The feature that most sets this site apart is a proline on an exposed loop, held between a glutamine and a glutamate. In the starting model, every contact made by the antibody's light chain falls on this proline or the glutamate beside it. The heavy chain covers the rest: a greasy patch shared by a helix and neighbouring strands, with basic and acidic residues around it. The target is peptidyl-tRNA hydrolase from Oppiella nova, an enzyme that frees tRNA from stalled peptides. Structures and outcomes alike are computed estimates here, whether they show a gain, a loss or no change; nothing has been measured.

Target sequence: MTKNLVQYIVVRGDLKWPTGALIGNACHASVAAIVKHMSTDPETQEYVSQLDSMTKVVLKADSADILQDVCHRLDQNSVKYYLWREQPEDIITCVATTPKPRDLLKPLLSHLKLFK

Starting antibody, heavy then light variable domain: VH: QVQLPESGPRLVKPSETLSLTCSVSGESISNIRISWTWIRQHPGKGLEWIGNIYYDGSAKYSPSLKTRLTISIDTSKNQFYLRLNSATAADTAVYYCARHGQDVSSDGDELIYKGVWGQGTTVTVSS VL: DIVMTQSPLSLPVTPGEPASISCRSSQSLLHRSGYNFLDWYLQKPGQSPQLLIYLASNRASGVPDRFSGSGSGTYFTLKISRVEAEDVGVYYCMQRLQDPRTFGQGTKVEIK

HC and LC mark residues of the antibody's heavy and light chains, numbered sequentially along each chain; residues described as the target's belong to the enzyme. The loop proline is the target's P88, and the greasy patch includes its L67, L83 and I92. Each trial modifies the best design so far, and its swaps are carried forward only if the result ranks better.

Trial 1: HC S35I with HC D103G

Two heavy-chain swaps are made together, S35I in CDR-H1 and D103G in CDR-H3, and the pair ranks far worse than the starting design. Before the change, HC S35 only grazes the target's D90, while HC D103 forms a salt bridge with the target's R12. Neither new residue settles into a placement that can be trusted, so their contacts cannot be described. Glycine has no side chain with which to answer the arginine's charge, which may account for part of the loss, but the trial cannot separate the two swaps. Neither is kept.

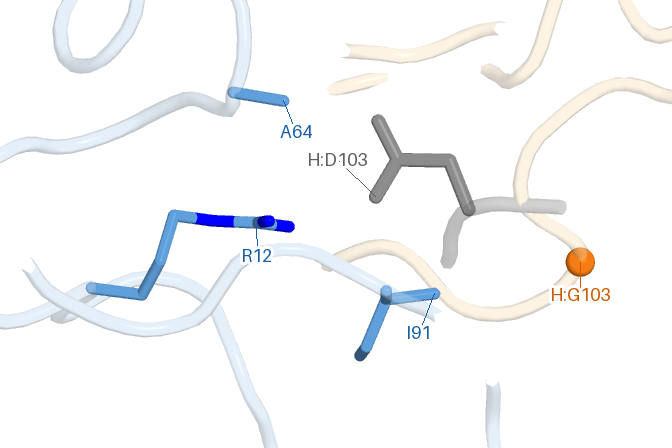
Close-up of HC D103G, with the old side chain in gray, the new one in orange and the target's R12, A64 and I91 in blue. In every panel, a dashed line is a polar contact in that particular model; the text counts only contacts that most of the models share.

Trial 2: HC H100F

The swap H100F in CDR-H3 comes out ahead in the prediction and is carried forward. Neither the old histidine nor the new phenylalanine holds a steady contact with the target. The differences lie elsewhere: the backbone of HC I32 gains a hydrogen bond to the target's Q68 and HC Y54 now packs against D90, while HC Y55 gives up its packing on L83. These mixed shifts do not clearly explain the gain. Phenylalanine is greasier than histidine and might steady the loop from within, though that is only a guess.

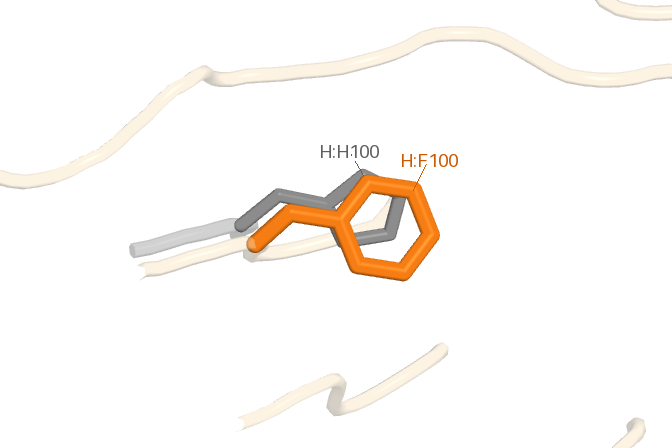
Close-up of HC H100F, where no target residue is close enough to be drawn.

Trial 3: HC R33K

With R33K in CDR-H1, predicted binding is essentially unchanged, and the best design so far keeps its arginine. HC R33 rests against the target's A64 and forms a salt bridge with D65 on the same helix. Lysine does both as well. The likely reason is simple: both side chains are long and positively charged, so either can answer the aspartate.

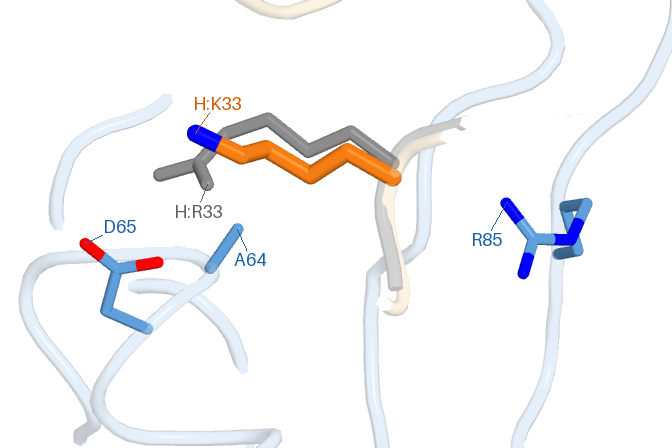
Close-up of HC R33K with the target's A64, D65 and R85.

Trial 4: LC F37L

The light-chain swap F37L, in CDR-L1, is predicted to be deleterious, and phenylalanine stays. LC F37 lies against the target's P88 and E89; leucine still reaches the proline but loses the glutamate. On the heavy chain, Y54 loses hydrogen bonds to Q87 and D90, and the backbone of I32 loses its bond to Q68. There are gains too: I32 packs on L67, the backbone of R33 bonds to R85, and Y55 bonds to Y81. They do not make up the difference in the prediction, perhaps because leucine lacks the broad, flat ring that covers the loop.

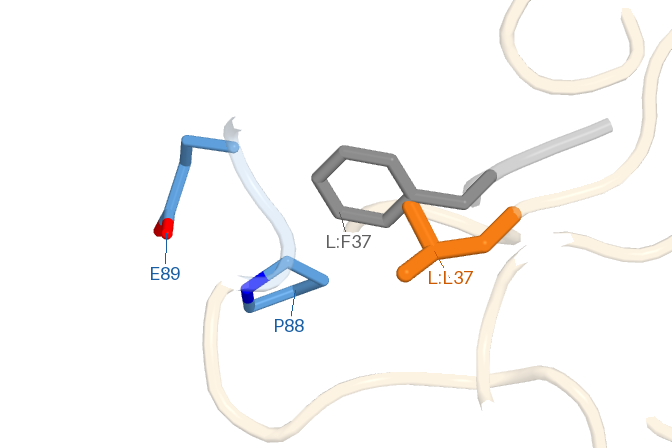
Close-up of LC F37L with the target's P88 and E89.

Trial 5: HC Q102A

Q102A, in CDR-H3, ranks better than the best design so far and becomes part of it. The glutamine's side chain had been hydrogen-bonded to the backbone of the target's E89. Alanine cannot make that bond and instead sits against D90. Around it, HC I32 now packs on L67, and HC Y55 both bonds to Y81 and packs on L83, while HC Y54 lets go of D90. A plausible reading is that the smaller side chain lets the neighbouring residues settle more closely onto the greasy patch, which would outweigh one lost polar contact.

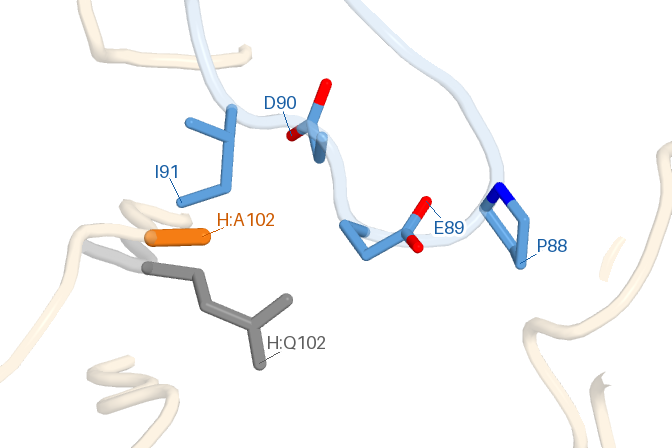
Close-up of HC Q102A with the target's P88, E89, D90 and I91.

Trial 6: HC D109S with HC G115D

D109S and G115D, both in CDR-H3, are made together, and the pair is predicted to be beneficial; both are carried forward. HC D109 had packed on the target's K16, whereas serine hardly reaches it. Position 115 has no steady contact with the target, either as glycine or as aspartate. The one new contact comes from HC Y113, whose side chain now hydrogen-bonds to the backbone of E89. That bond may contribute to the gain, but the contacts do not show which swap is responsible, or whether both are needed.

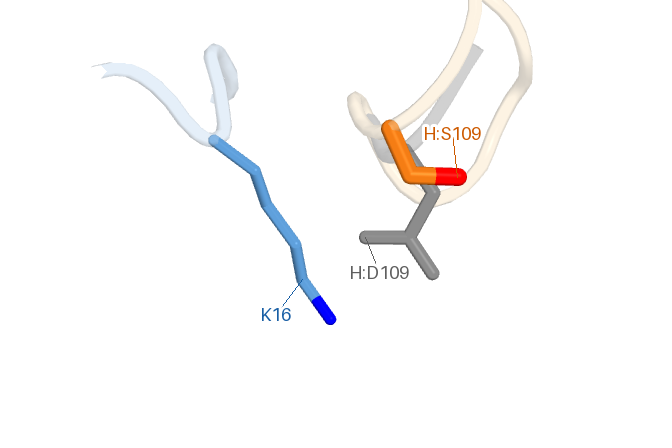
Close-up of HC D109S with the target's K16.

Trial 7: HC I32L with HC A102Y

Here I32L in CDR-H1 is paired with A102Y in CDR-H3, and the result falls far behind the best design so far. HC I32 packs on the target's L67, Q68, L83 and I92. Leucine keeps the backbone hydrogen bonds to Q68 and R85 and gains C71, but no longer packs on L67 or I92. Tyrosine at 102 stays against D90, as alanine did. HC Y54 gains packing on D90, yet HC Y55 loses both Y81 and L83, and HC Y113 loses its bond to E89. The much larger side chain at 102 may crowd its neighbours, although the altered fit at 32 could matter as much. Both swaps are dropped.

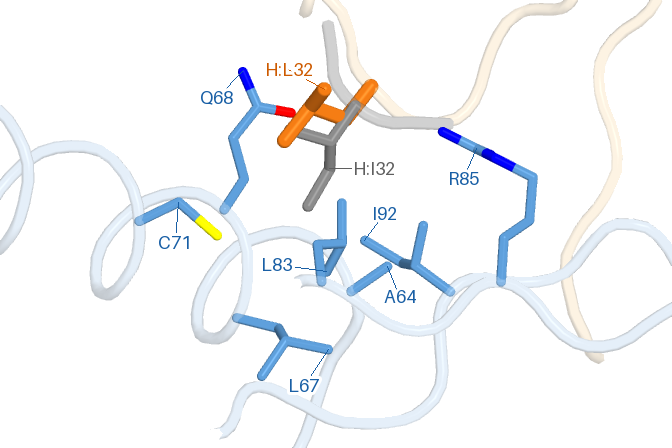
Close-up of HC I32L with the target's A64, L67, Q68, C71, L83, R85 and I92.

Trial 8: HC N31L with HC D103K

N31L in CDR-H1 and D103K in CDR-H3 together give much weaker predicted binding, so neither is adopted. HC N31 has only a marginal contact with the target's Q68, while HC D103 holds the salt bridge with R12. The new side chains are not placed reliably enough for their contacts to be read. Lysine would bring a positive charge towards an arginine, where repulsion should replace attraction. That is a reasonable suspicion for the loss, not proof, since N31L changes at the same time.

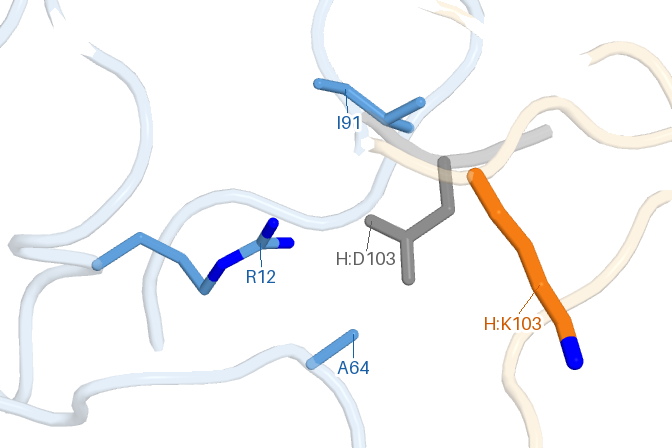
Close-up of HC D103K with the target's R12, A64 and I91.

Trial 9: HC R33M

R33M, in CDR-H1, is predicted to be neutral, so arginine remains in the best design so far. Methionine has no charge and gives up the salt bridge with the target's D65. It still packs on A64, however, and adds a contact with I92. Greasy contact probably compensates for the missing charge pair, which would explain why this position tolerates an uncharged side chain.

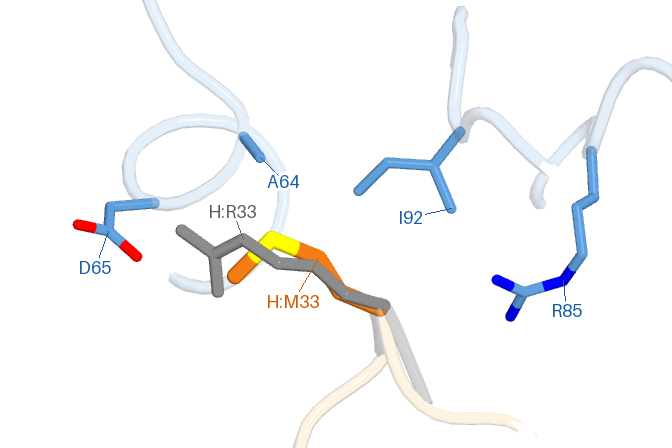
Close-up of HC R33M with the target's A64, D65, R85 and I92.

Trial 10: HC V104L

The swap V104L, in CDR-H3, comes out behind in the prediction, and valine is retained. HC V104 packs on the target's L15. Leucine keeps that contact and also touches D14, so the design loses ground despite reaching more of the loop. One possible reason is that the extra contact sets a greasy side chain against a charged aspartate, a poor chemical match.

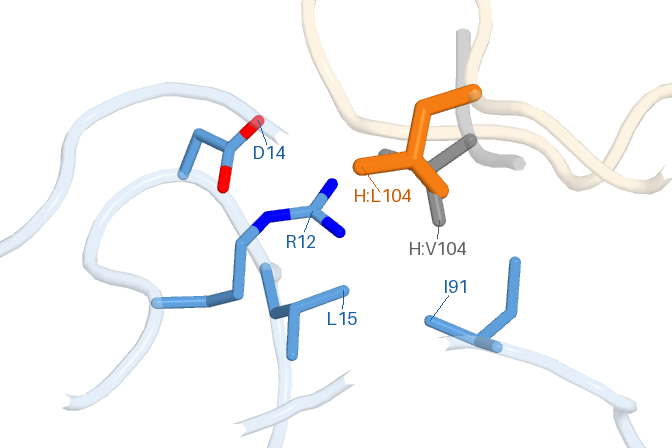
Close-up of HC V104L with the target's R12, D14, L15 and I91.

Trial 11: HC I32E with HC Y54N

I32E in CDR-H1 and Y54N in CDR-H2, tried together, rank far worse, and both are discarded. HC I32 had filled the greasy patch, and HC Y54 had packed on the target's R85. Neither replacement keeps a steady contact, and the whole antibody shifts on the target. The backbone bond from HC S30 to Q68 and the bond from HC Y55 to Y81 disappear as well. A negatively charged glutamate is badly suited to a patch lined by L67, L83 and I92, which may be what dislodges the pose, though the loss of the tyrosine ring cannot be ruled out.

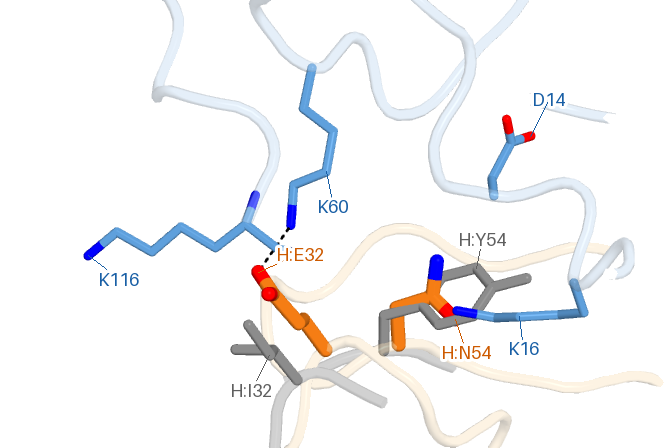
Close-up of HC I32E and HC Y54N, the old binder laid onto the new pose, with the target's D14, K16, K60 and K116.

Trial 12: HC Y54D with HC G108I

Y54D in CDR-H2 joins G108I in CDR-H3, and predicted binding is again much weaker than for the best design so far, which stands. HC Y54 loses its packing on the target's R85, and the aspartate that replaces it only brushes S39. HC G108 had shared a backbone-to-backbone hydrogen bond with K16; isoleucine has no steady contact. The pose moves, and HC S30 loses its bond to Q68. Isoleucine is far bulkier than glycine and may keep the loop from approaching K16, but the two swaps cannot be told apart.

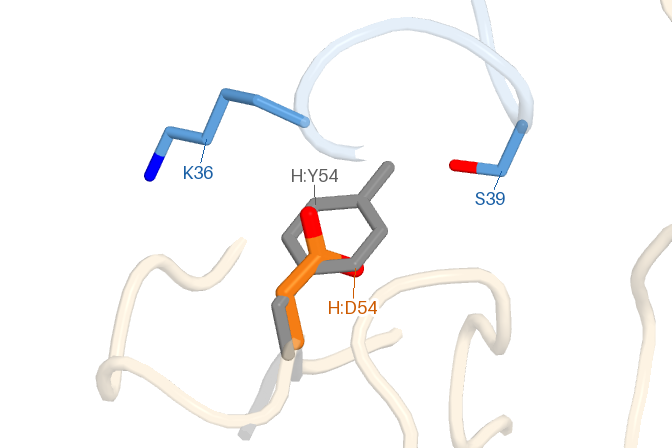
Close-up of HC Y54D, the old binder laid onto the new pose, with the target's K36 and S39.

Trial 13: HC F100K with HC D107W

F100K and D107W, both in CDR-H3, leave the ranking about where it was, and neither is carried forward. Position 100 has no steady contact with the target before or after. HC D107 only skims D14 and K16, and tryptophan makes no lasting contact. With so little of the interface involved, a neutral result is unsurprising, although two opposing effects could also cancel.

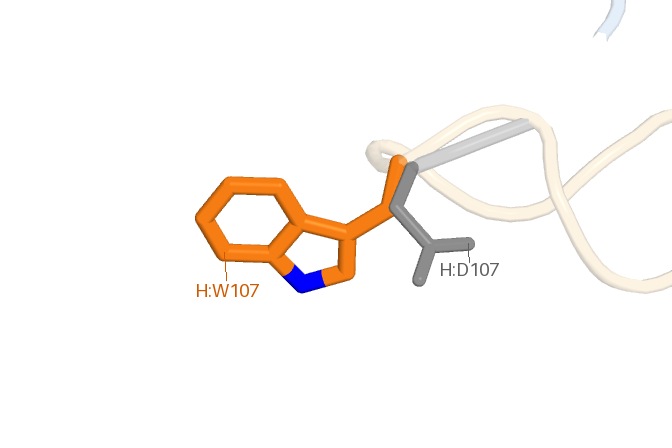
Close-up of HC D107W, where no target residue is close enough to be drawn.

Trial 14: HC Y54W

Y54W, in CDR-H2, makes no real difference to predicted binding, and tyrosine stays in place. Tryptophan packs on the target's R85 just as tyrosine does. Both offer a large aromatic face to the arginine, which is probably why they are interchangeable here.

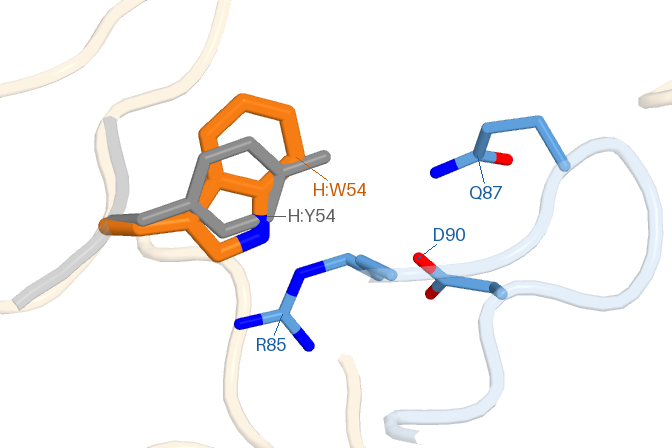
Close-up of HC Y54W with the target's R85, Q87 and D90.

Trial 15: LC L97F

The light-chain swap L97F, in CDR-L3, ranks level with the best design so far and is not adopted. LC L97 packs on the target's P88, while phenylalanine has only a faint contact there. In exchange, LC R101 forms a salt bridge with D90. This new pairing of opposite charges may offset the weaker hold on the proline.

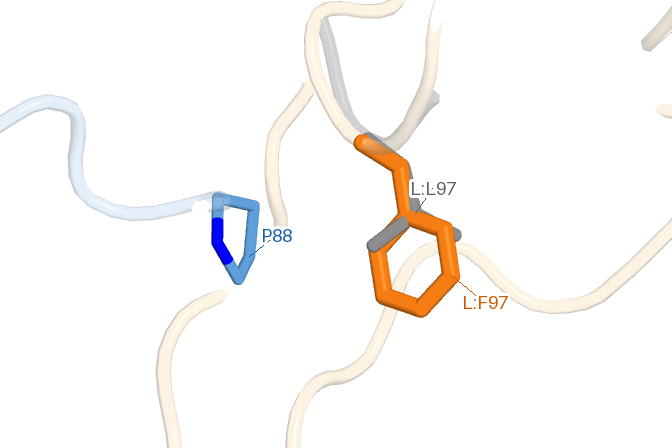
Close-up of LC L97F with the target's P88.

The final design

The overall best is the design reached in trial 6. It carries HC H100F, Q102A, D109S and G115D, and it ranks far better than the starting antibody, with a confidently predicted interface.

Final antibody: VH: QVQLPESGPRLVKPSETLSLTCSVSGESISNIRISWTWIRQHPGKGLEWIGNIYYDGSAKYSPSLKTRLTISIDTSKNQFYLRLNSATAADTAVYYCARFGADVSSDGSELIYKDVWGQGTTVTVSS VL: DIVMTQSPLSLPVTPGEPASISCRSSQSLLHRSGYNFLDWYLQKPGQSPQLLIYLASNRASGVPDRFSGSGSGTYFTLKISRVEAEDVGVYYCMQRLQDPRTFGQGTKVEIK

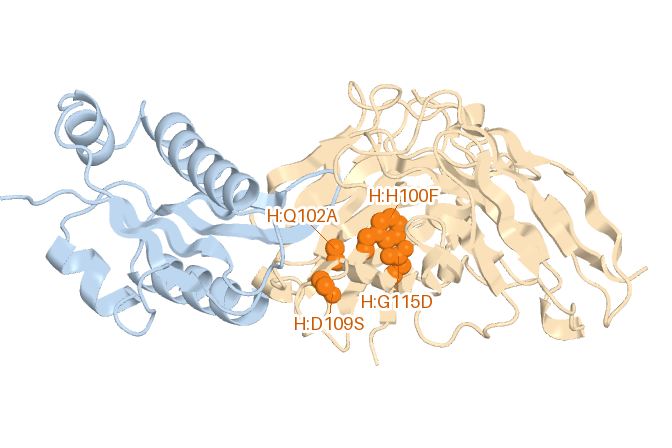
The whole final complex, with the target in pale blue, the binder in pale orange and the side chains that differ from the start as orange spheres.

What this target wants from a binder

The predictions favor a greasy, well-shaped side chain at HC 32, facing the target's L67, L83 and I92. Isoleucine serves best among those tried; leucine and glutamate both appear in pairs that rank far worse, so the blame is shared with their partners. Beside it, HC 33 favors a long side chain against A64. Arginine, lysine and methionine rank alike, so the charge pair with D65 looks optional.

At HC 54 the predictions favor a large aromatic ring over R85, either tyrosine or tryptophan. Asparagine and aspartate are best avoided, with the caution that each was tried alongside another swap. An acid at HC 103, opposite R12, also looks worth keeping: glycine and lysine both feature in large predicted losses, though never alone.

Along the rest of CDR-H3, compact residues are favored near the target. Alanine beats glutamine at HC 102, and valine beats leucine at HC 104. Tyrosine at 102 and isoleucine at 108 both belong to failing pairs, which hints that bulk is unwelcome there. Serine at 109 with aspartate at 115 is supported only as a pair. Phenylalanine at 100 improves on histidine without touching the target, and lysine there, combined with a swap at 107, ranks about the same as phenylalanine.

On the light chain, the loop around P88 favors an aromatic ring at LC 37, where leucine ranks worse, while LC 97 accepts leucine or phenylalanine. Overall, the predictions favor greasy contact on the central patch, a ring on R85, another on P88 and a negative charge facing R12. They speak against putting a charge into the greasy patch or bulk into the tight parts of CDR-H3.